# Side-chain choices in a minibinder against a bacterial STAS/SEC14 domain-containing protein

Target, a bacterial STAS/SEC14 domain-containing protein or one domain of it: MGETPRIGAPPAGVGLQFDVSLWPLSLMTMPPVLTAADIEYMQECYELVFAAPVRHALIVDTTTLDGVPDATKRRQMKAFEDSRRLVIREKNIGSAIIIQSAVVRGAYTALRWISPQPAPNRAFPNLREAAAWCVQGIEEDGQIVPIAAYRLAGLGERSTTG

Starting minibinder, 86 residues: HPLTEEEREAERQIAKVKAILLRVLLSLLENPEGDEELDREIEADIEEAKAILRELTLESVKAEVARAWSIIKFIEGLLEGFRRRR

This is the structural model for those sequences.
């Protein structure tokens, strides 16, 4: 069991949410429009989770995001990822991206083949499947998740409604 | 063991196809509404990638070639879907 990072509340005007209540499973929820302030907050949250003593998995929920971020924002996020490749490889067990559109998920999968990521990275249509993949990765890494993470993933529970 | 020159050339051609497909995928994602001019540019890029792939017969890159064809079919499906919305 690792100590949970302390993630500060998003500043005024930031719609991005970063949730570590299920550590070492973390969940980032994208706002409808991703702004420069959102990206700055995102990067601050990444630095905090990378500083934690244990490895972690991340769910990125893009279901509320309207379209693909523009080229400037994509370059900014890519530059951060590139500058942190070693720590991402070392600390990130895997990142599960929630993308509702099957078309966009297919494009994401193709992009992953074209430009491999420093840590395992995979797209899913919903939160349940993303969480299940992340929880499995955390357990394979030898760590334990809170019971709420199992419930989120639908693992080890029987549905009484069917 | 180091790659033969034939294998190195095949890898360079695969990299060329990857660069083309990356450019096409990003263009489609950035411009979901599209237009006739963009469609023509993408179609030309796809034909360039196909031409490269048709020449790649070396066994060592067969799996990469198959993956590239699969991605091209996916992209062609995207283009068809965009045309239906017009």
């Amino acid at each position: 069991m690792g100590e949970t990072p302390r993630i500060g509340a998003p500043p005024a005007g930031v719609g991005l949410q970063f949730d570590v209540s299920l550590w070492p499973l973390s969940l980032m929820t994208m706002p409808p429009v991703l702004t420069a302030a959102d990206i700055e907050y995102m990067q601050e949250c990444y630095e905090l989770v990378f500083a934690a003593p244990v490895r972690h998995a991340l769910i990125v929920d893009t279901t509320t995001l309207d379209g693909v971020p523009d080229a400037t924002k994509r370059r900014q996020m890519k530059a951060f990822e590139d500058s942190r490749r070693l720590v991402i490889r070392e600390k990130n067990i895997g990142s599960a991206i929630i993308i509702q559109s099957a078309v966009v998920r297919g494009a994401y999968t193709a992009l992953r083949w074209i430009s491999p990521q420093p840590a395992p990275n995979r797209a899913f249509p919903n939160l349940r499947e993303a969480a299940a993949w992340c929880v499995q990765g955390i357990e394979e890494d030898g760590q334990i998740v809170p019971i709420a993470a199992y419930r989120l993933a639908g693992l080890g529970e029987r549905s009484t409604t069917g | 063991h180091p790659l033969t020159e034939e294998e190195r050339e095949a890898e360079r051609q695969i990299a060329k196809v990857k660069a083309i497909l990356l450019r096409v995928l990003l263009s489609l994602l950035e411009n979901p509404e599209g237009d006739e001019e963009l469609d023509r540019e993408i179609e030309a890029d796809i034909e360039e990638a196909k031409a490269i792939l048709r020449e790649l017969t070396l066994e060592s890159v067969k799996a990469e070639v198959a993956r590239a064809w699969s991605i091209i079919k996916f992209i062609e499906g995207l283009l068809e879907g965009f045309r239906r919305r017009r």

The site centered on a largely nonpolar helical stretch of the target, running from Val103 and Val104, past the small Gly106, Ala107 and Ala110, to Leu111, Trp113 and Ile114. Target Arg74 added a positive charge nearby.

From binder helix 1, Lys18 lay against target Trp113 and Ile114, while Leu22, Leu25 and Leu29 followed the nonpolar surface and Glu30 formed a salt bridge with target Arg74. From helix 3, Arg67, Ile71, Phe74 and Leu78 ran along the target from Trp113 to Val103.

All structures were modeled, and each verdict on binding was predicted from the modeled interface rather than measured. Each design was made from, and compared with, the best one so far, called the incumbent. Substitutions always refer to the binder.

## Helix 1 along the nonpolar stretch

The first design, K18R, was computed to be unfavorable. Lysine had reached both Trp113 and Ile114 of the target, whereas arginine kept only Trp113. Binder Glu64 gained a hydrogen bond to that tryptophan and binder Ala68 came against it, but these gains evidently did not compensate. Since the charge was conserved, the broader tip of arginine may have fitted less well.

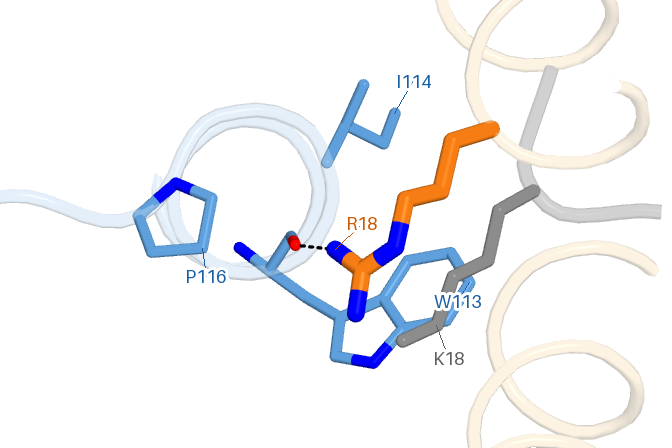
K18R beside target Trp113, Ile114 and Pro116, with the old side chain in gray, the new one in orange and target residues in blue. In every panel, a dashed line is a polar contact in that particular model; a bond that most other predictions lack is treated as absent in the text.

L29Y, farther along helix 1, was also computed to be unfavorable. Leucine had rested on target Val104 and Ala107, and with tyrosine the binder could not be placed reliably. A larger ring with a polar hydroxyl may have suited this aliphatic patch poorly.

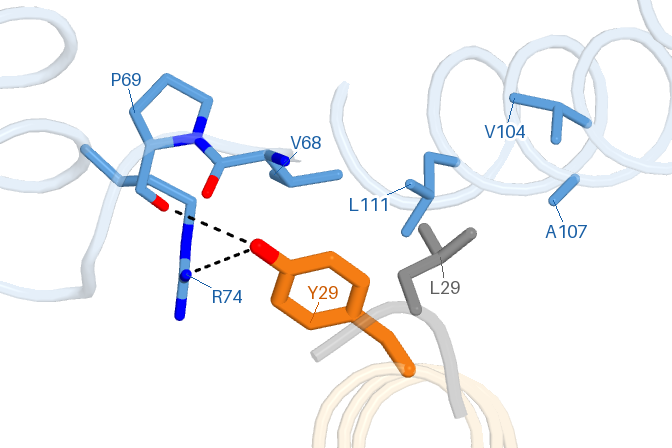
L29Y with target Val68, Pro69, Arg74, Val104, Ala107 and Leu111.

For K18I, the computed effect was strongly unfavorable. No dependable arrangement of the complex emerged. Isoleucine is shorter than lysine, uncharged and branched near the backbone, so it plausibly could not reproduce the reach across target Trp113 and Ile114.

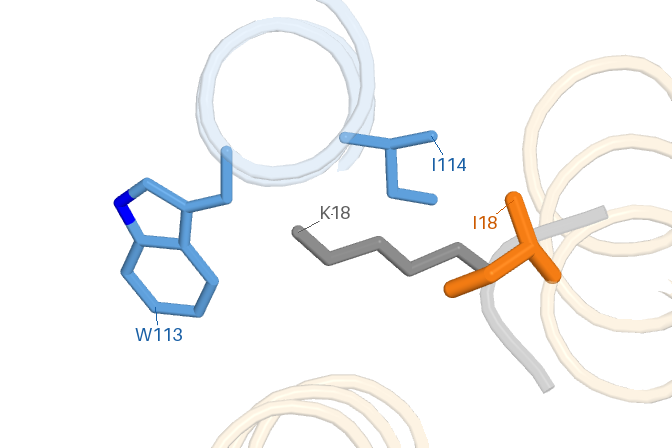
K18I near target Trp113 and Ile114.

K18M was likewise computed to be strongly unfavorable, and the binder's placement was again uncertain. Methionine is long, flexible and unbranched, so branching alone could not explain the sensitivity of position 18. The charged end of lysine may have mattered too, since a cation can interact with an aromatic ring such as that of target Trp113 or remain comfortably in water.

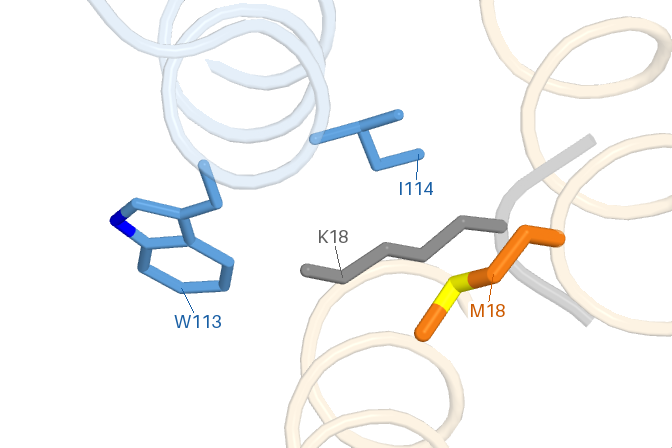
K18M alongside target Trp113 and Ile114.

## Around target Arg74 and Trp113

L26Y, in helix 1, was computed to be favorable and became the incumbent. Leucine had only grazed target Arg74 and Leu111, whereas tyrosine settled against both. The longer side chain probably closed a gap, and its chemistry suited these neighbors: an aromatic ring can lie against either a leucine or the flat charged group of an arginine.

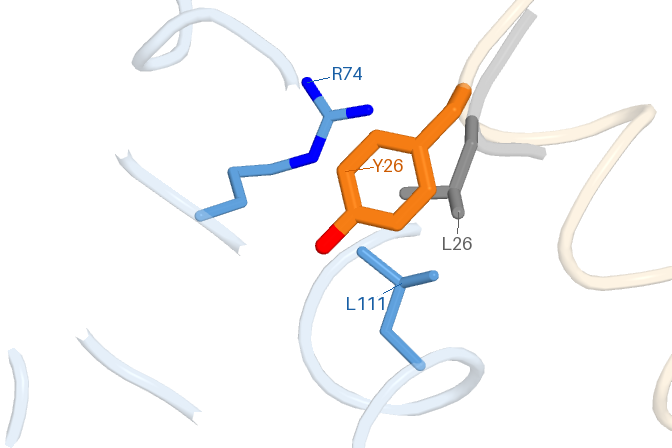
L26Y with target Arg74 and Leu111.

Adding E64D in helix 3 was computed to be favorable as well, making L26Y+E64D the incumbent. Glutamate had made only marginal contact with target Trp113, but aspartate rested against it. Binder Leu29 also regained its contact with target Val104. Aspartate carries the same charge on a chain one carbon shorter, which suggested a benefit from fit.

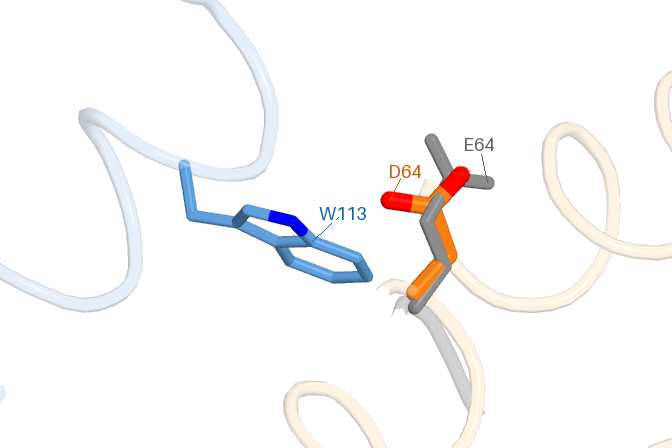
E64D next to target Trp113.

The design with E30W in helix 1 was computed to be unfavorable. Tryptophan found new contacts with target Val68, Pro69 and Asp70, but the glutamate's salt bridge to target Arg74 was gone. The charge pair was apparently worth more than the surface covered by the large ring.

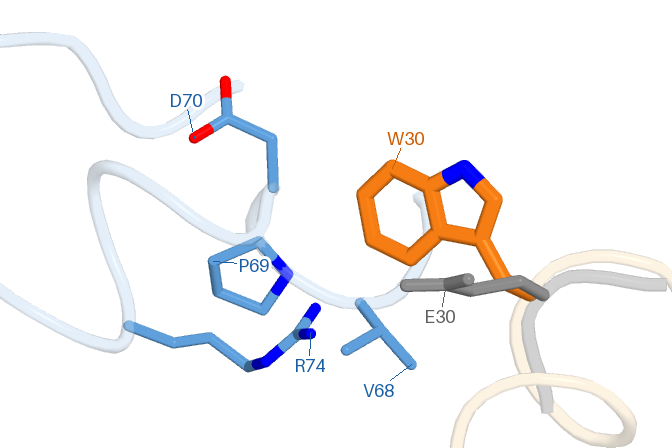
E30W among target Val68, Pro69, Asp70 and Arg74.

In helix 3, R67Y gave an unfavorable computed result. Arginine and tyrosine both lay against target Trp113, so the contacts alone did not explain the difference. A flexible cation may have been a better partner for the indole than another ring.

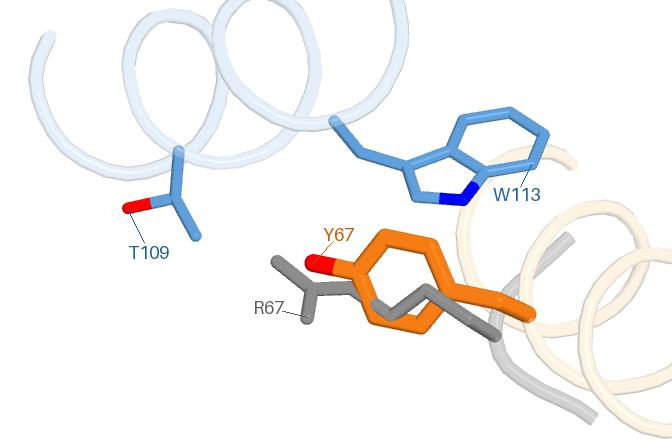
R67Y with target Thr109 and Trp113.

K18Y was computed to be strongly unfavorable. Where lysine had spanned target Trp113 and Ile114, tyrosine left no trustworthy model of the complex. An aromatic ring thus seemed no better a replacement for the charged chain than the aliphatic groups had been.

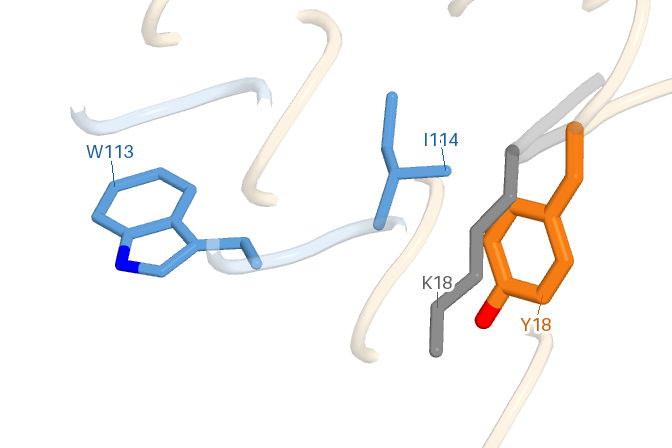
K18Y beside target Trp113 and Ile114.

The computed outcome of Y26D was also strongly unfavorable. It removed the ring that had covered target Arg74 and Leu111, and the binding geometry became uncertain. An acid near an arginine can look attractive, but aspartate was probably too short to fill the space and too polar for the neighboring leucine.

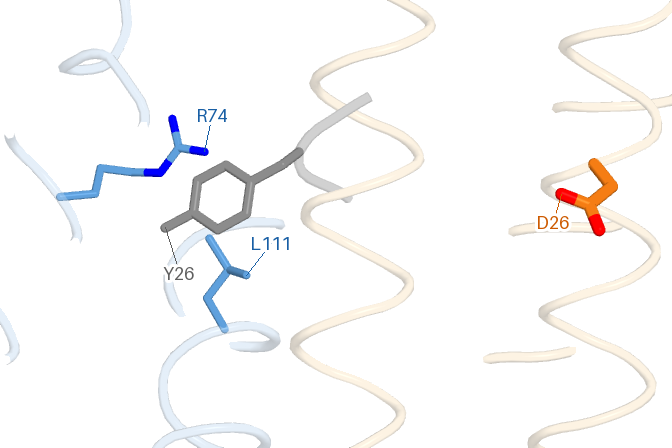
Y26D, laid onto the earlier design's pose, with target Arg74 and Leu111.

I71M, in the middle of the contact face of helix 3, was computed to be strongly unfavorable. Methionine kept the isoleucine's contacts with target Ala110 and Trp113 and even added Ile114, so lost contacts were not the explanation. The compact, branched shape of isoleucine may have matched this spot more closely. Touching more residues did not ensure a better prediction.

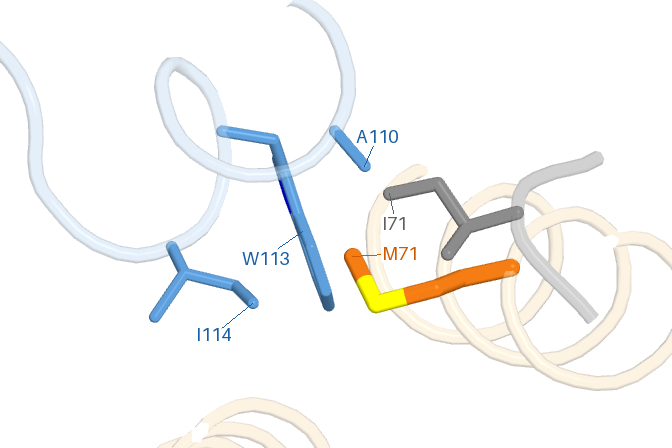
I71M with target Ala110, Trp113 and Ile114.

The reversion Y26L was computed to be unfavorable. Leucine merely brushed target Arg74 and no longer reached Leu111. This repeated the earlier comparison with binder Asp64 now present, supporting the inference that the reach of tyrosine mattered in either background.

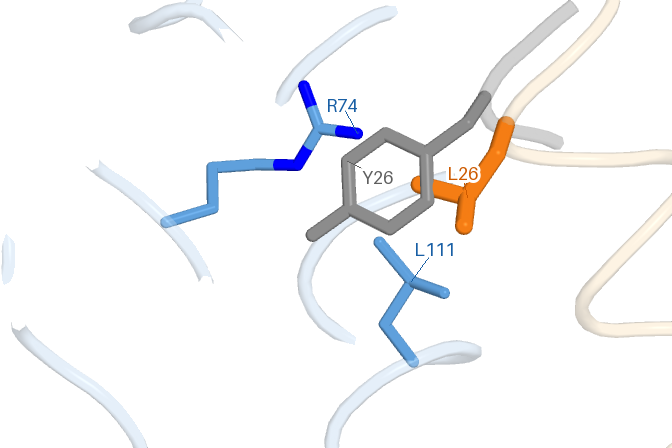
Y26L near target Arg74 and Leu111.

With R67P, the computed effect was unfavorable. Proline still touched target Trp113, as arginine had, so the contacts offered no clear cause. Like tyrosine at this position, it removed the positive charge. It also lacks a backbone amide hydrogen and may have strained helix 3.

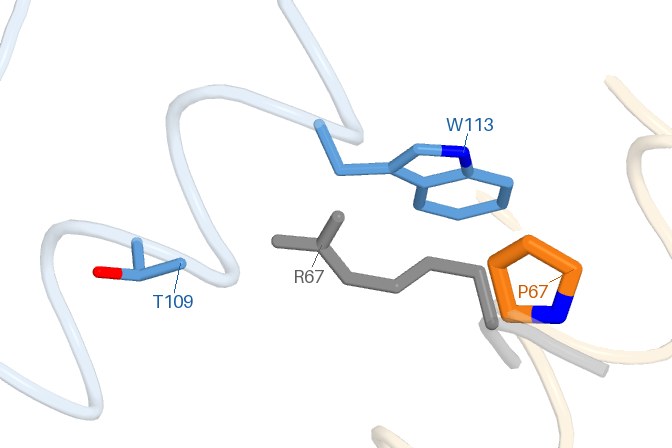
R67P alongside target Thr109 and Trp113.

K18V was computed to be strongly unfavorable. Valine lost target Trp113 and only skimmed Ile114. Binder Asp64 and Arg67 also came away from the tryptophan, and binder Ile71 traded target Ala110 for Ile114. New contacts from binder Pro32 to target Val104 and from binder Phe74 to target Ala110 did not make up the loss. These shifts suggested that Lys18 helped seat both binder helices around the tryptophan.

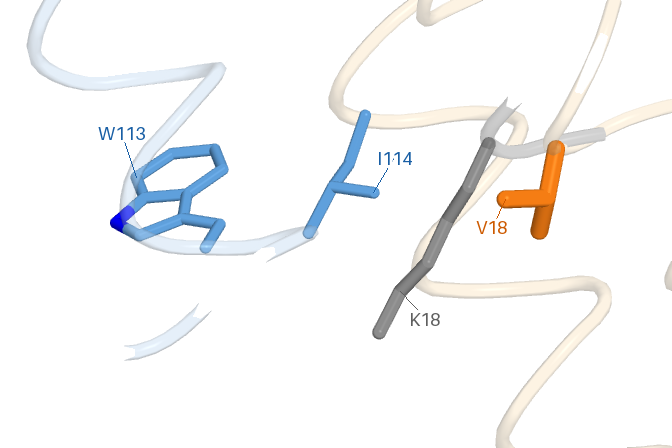
K18V with target Trp113 and Ile114.

A68V, in binder helix 3, was computed to be roughly neutral and was not carried forward. Alanine had touched target Trp113 in the incumbent, but valine made no lasting contact, and binder Lys18, Asp64 and Arg67 all lost that ring. Meanwhile, binder Leu21 and Ile71 gained target Ile114, and binder Phe74 gained target Ala110. Here the gains may have offset the losses.

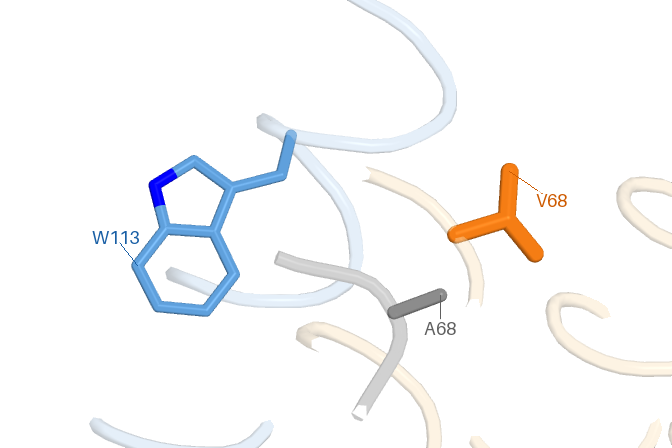
A68V next to target Trp113.

## Target Val103 to Trp113, and the binder's supporting helix

L78V, toward the end of helix 3, was computed to be favorable, and the incumbent became L26Y+E64D+L78V. Valine kept the leucine's contact with target Val103, which binder Phe74 now reached as well. The smaller side chain perhaps made room for the ring one helical turn away, so a substitution could help through a neighbor.

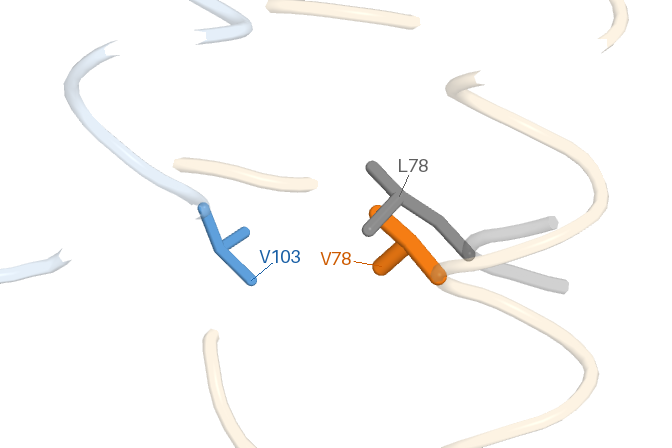
L78V with target Val103.

For E55G, in helix 2, the computed effect was about neutral, and the incumbent kept Glu55. Neither residue maintained contact with the target, which probably explained the indifference. Glycine tends to destabilize helices, however, and an unchanged interface prediction said little about folding.

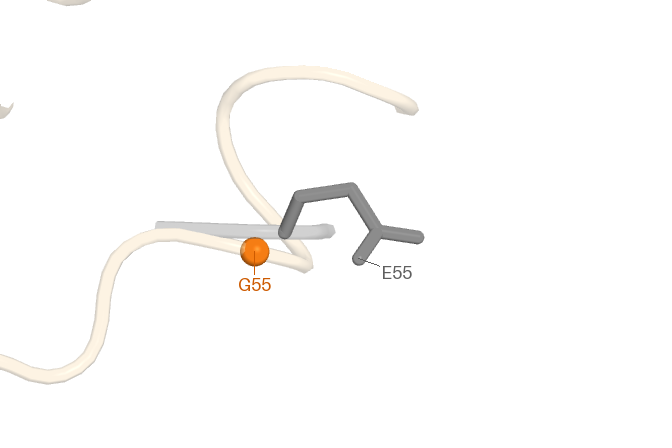
E55G, with no target residue close enough to be drawn.

I71W was computed to be strongly unfavorable. The new tryptophan retained target Ala110 and Trp113 and spread onto Gly106 and Thr109. As with methionine, wider contact accompanied a much poorer prediction and did not account for it. Both longer side chains may have disturbed the close fit of helix 3 against the target.

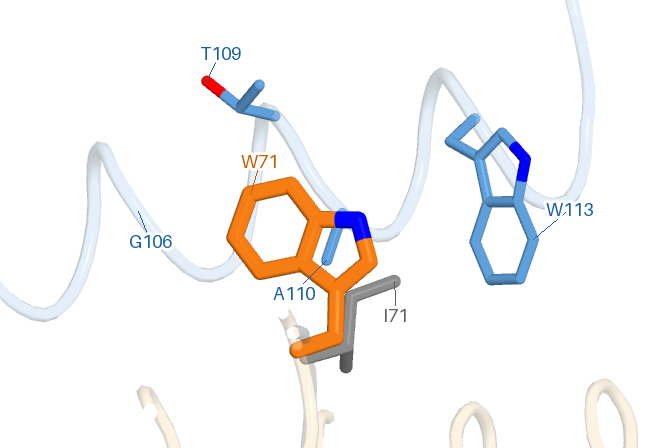
I71W among target Gly106, Thr109, Ala110 and Trp113.

## The interface as a whole

The best design was L26Y+E64D+L78V. It was computed to be far more favorable than the start, and its interface was predicted with confidence.

Final sequence: HPLTEEEREAERQIAKVKAILLRVLYSLLENPEGDEELDREIEADIEEAKAILRELTLESVKADVARAWSIIKFIEGVLEGFRRRR

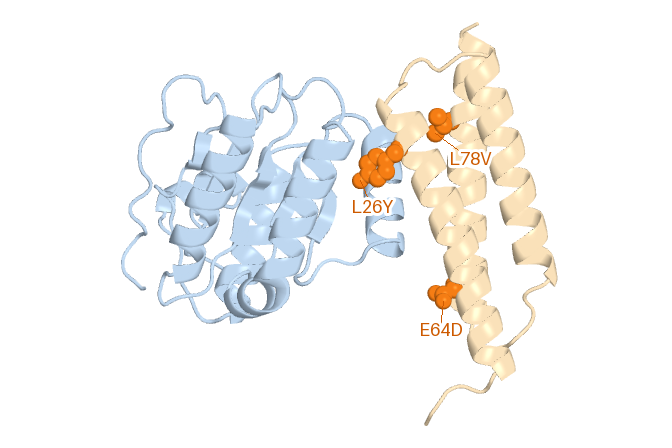
The final complex, with the target in pale blue, the binder in pale orange and the side chains that differ from the start as orange spheres.

The predictions favored a nonpolar binder face along the target's helical stretch. In helix 1, Leu22 covered target Ile114, Leu25 covered target Ala107, Ala110 and Leu111, and Leu29 covered target Val68, Val104 and Ala107. In helix 3, compact, branched side chains were preferred, with Ile71 against target Ala110 and Trp113 and Val78 against target Val103. Binder Phe74 lay over target Val103, Gly106 and Ala107. Binder Leu22, Leu25 and Phe74 were never varied, so their roles rested on modeled contacts alone.

Around that face, the predictions favored particular polar residues. Target Trp113 was best served by lysine at binder position 18, a short acid at 64 and arginine at 67. Target Arg74 was best served by tyrosine at binder position 26, which also reached target Leu111, and a salt-bridging glutamate at 30.

The predictions argued most strongly against uncharged residues at binder position 18, longer side chains at 71 and aspartate at 26. They also disfavored arginine at 18, tyrosine at 29, tyrosine or proline at 67, and trading the salt bridge at 30 for aromatic bulk.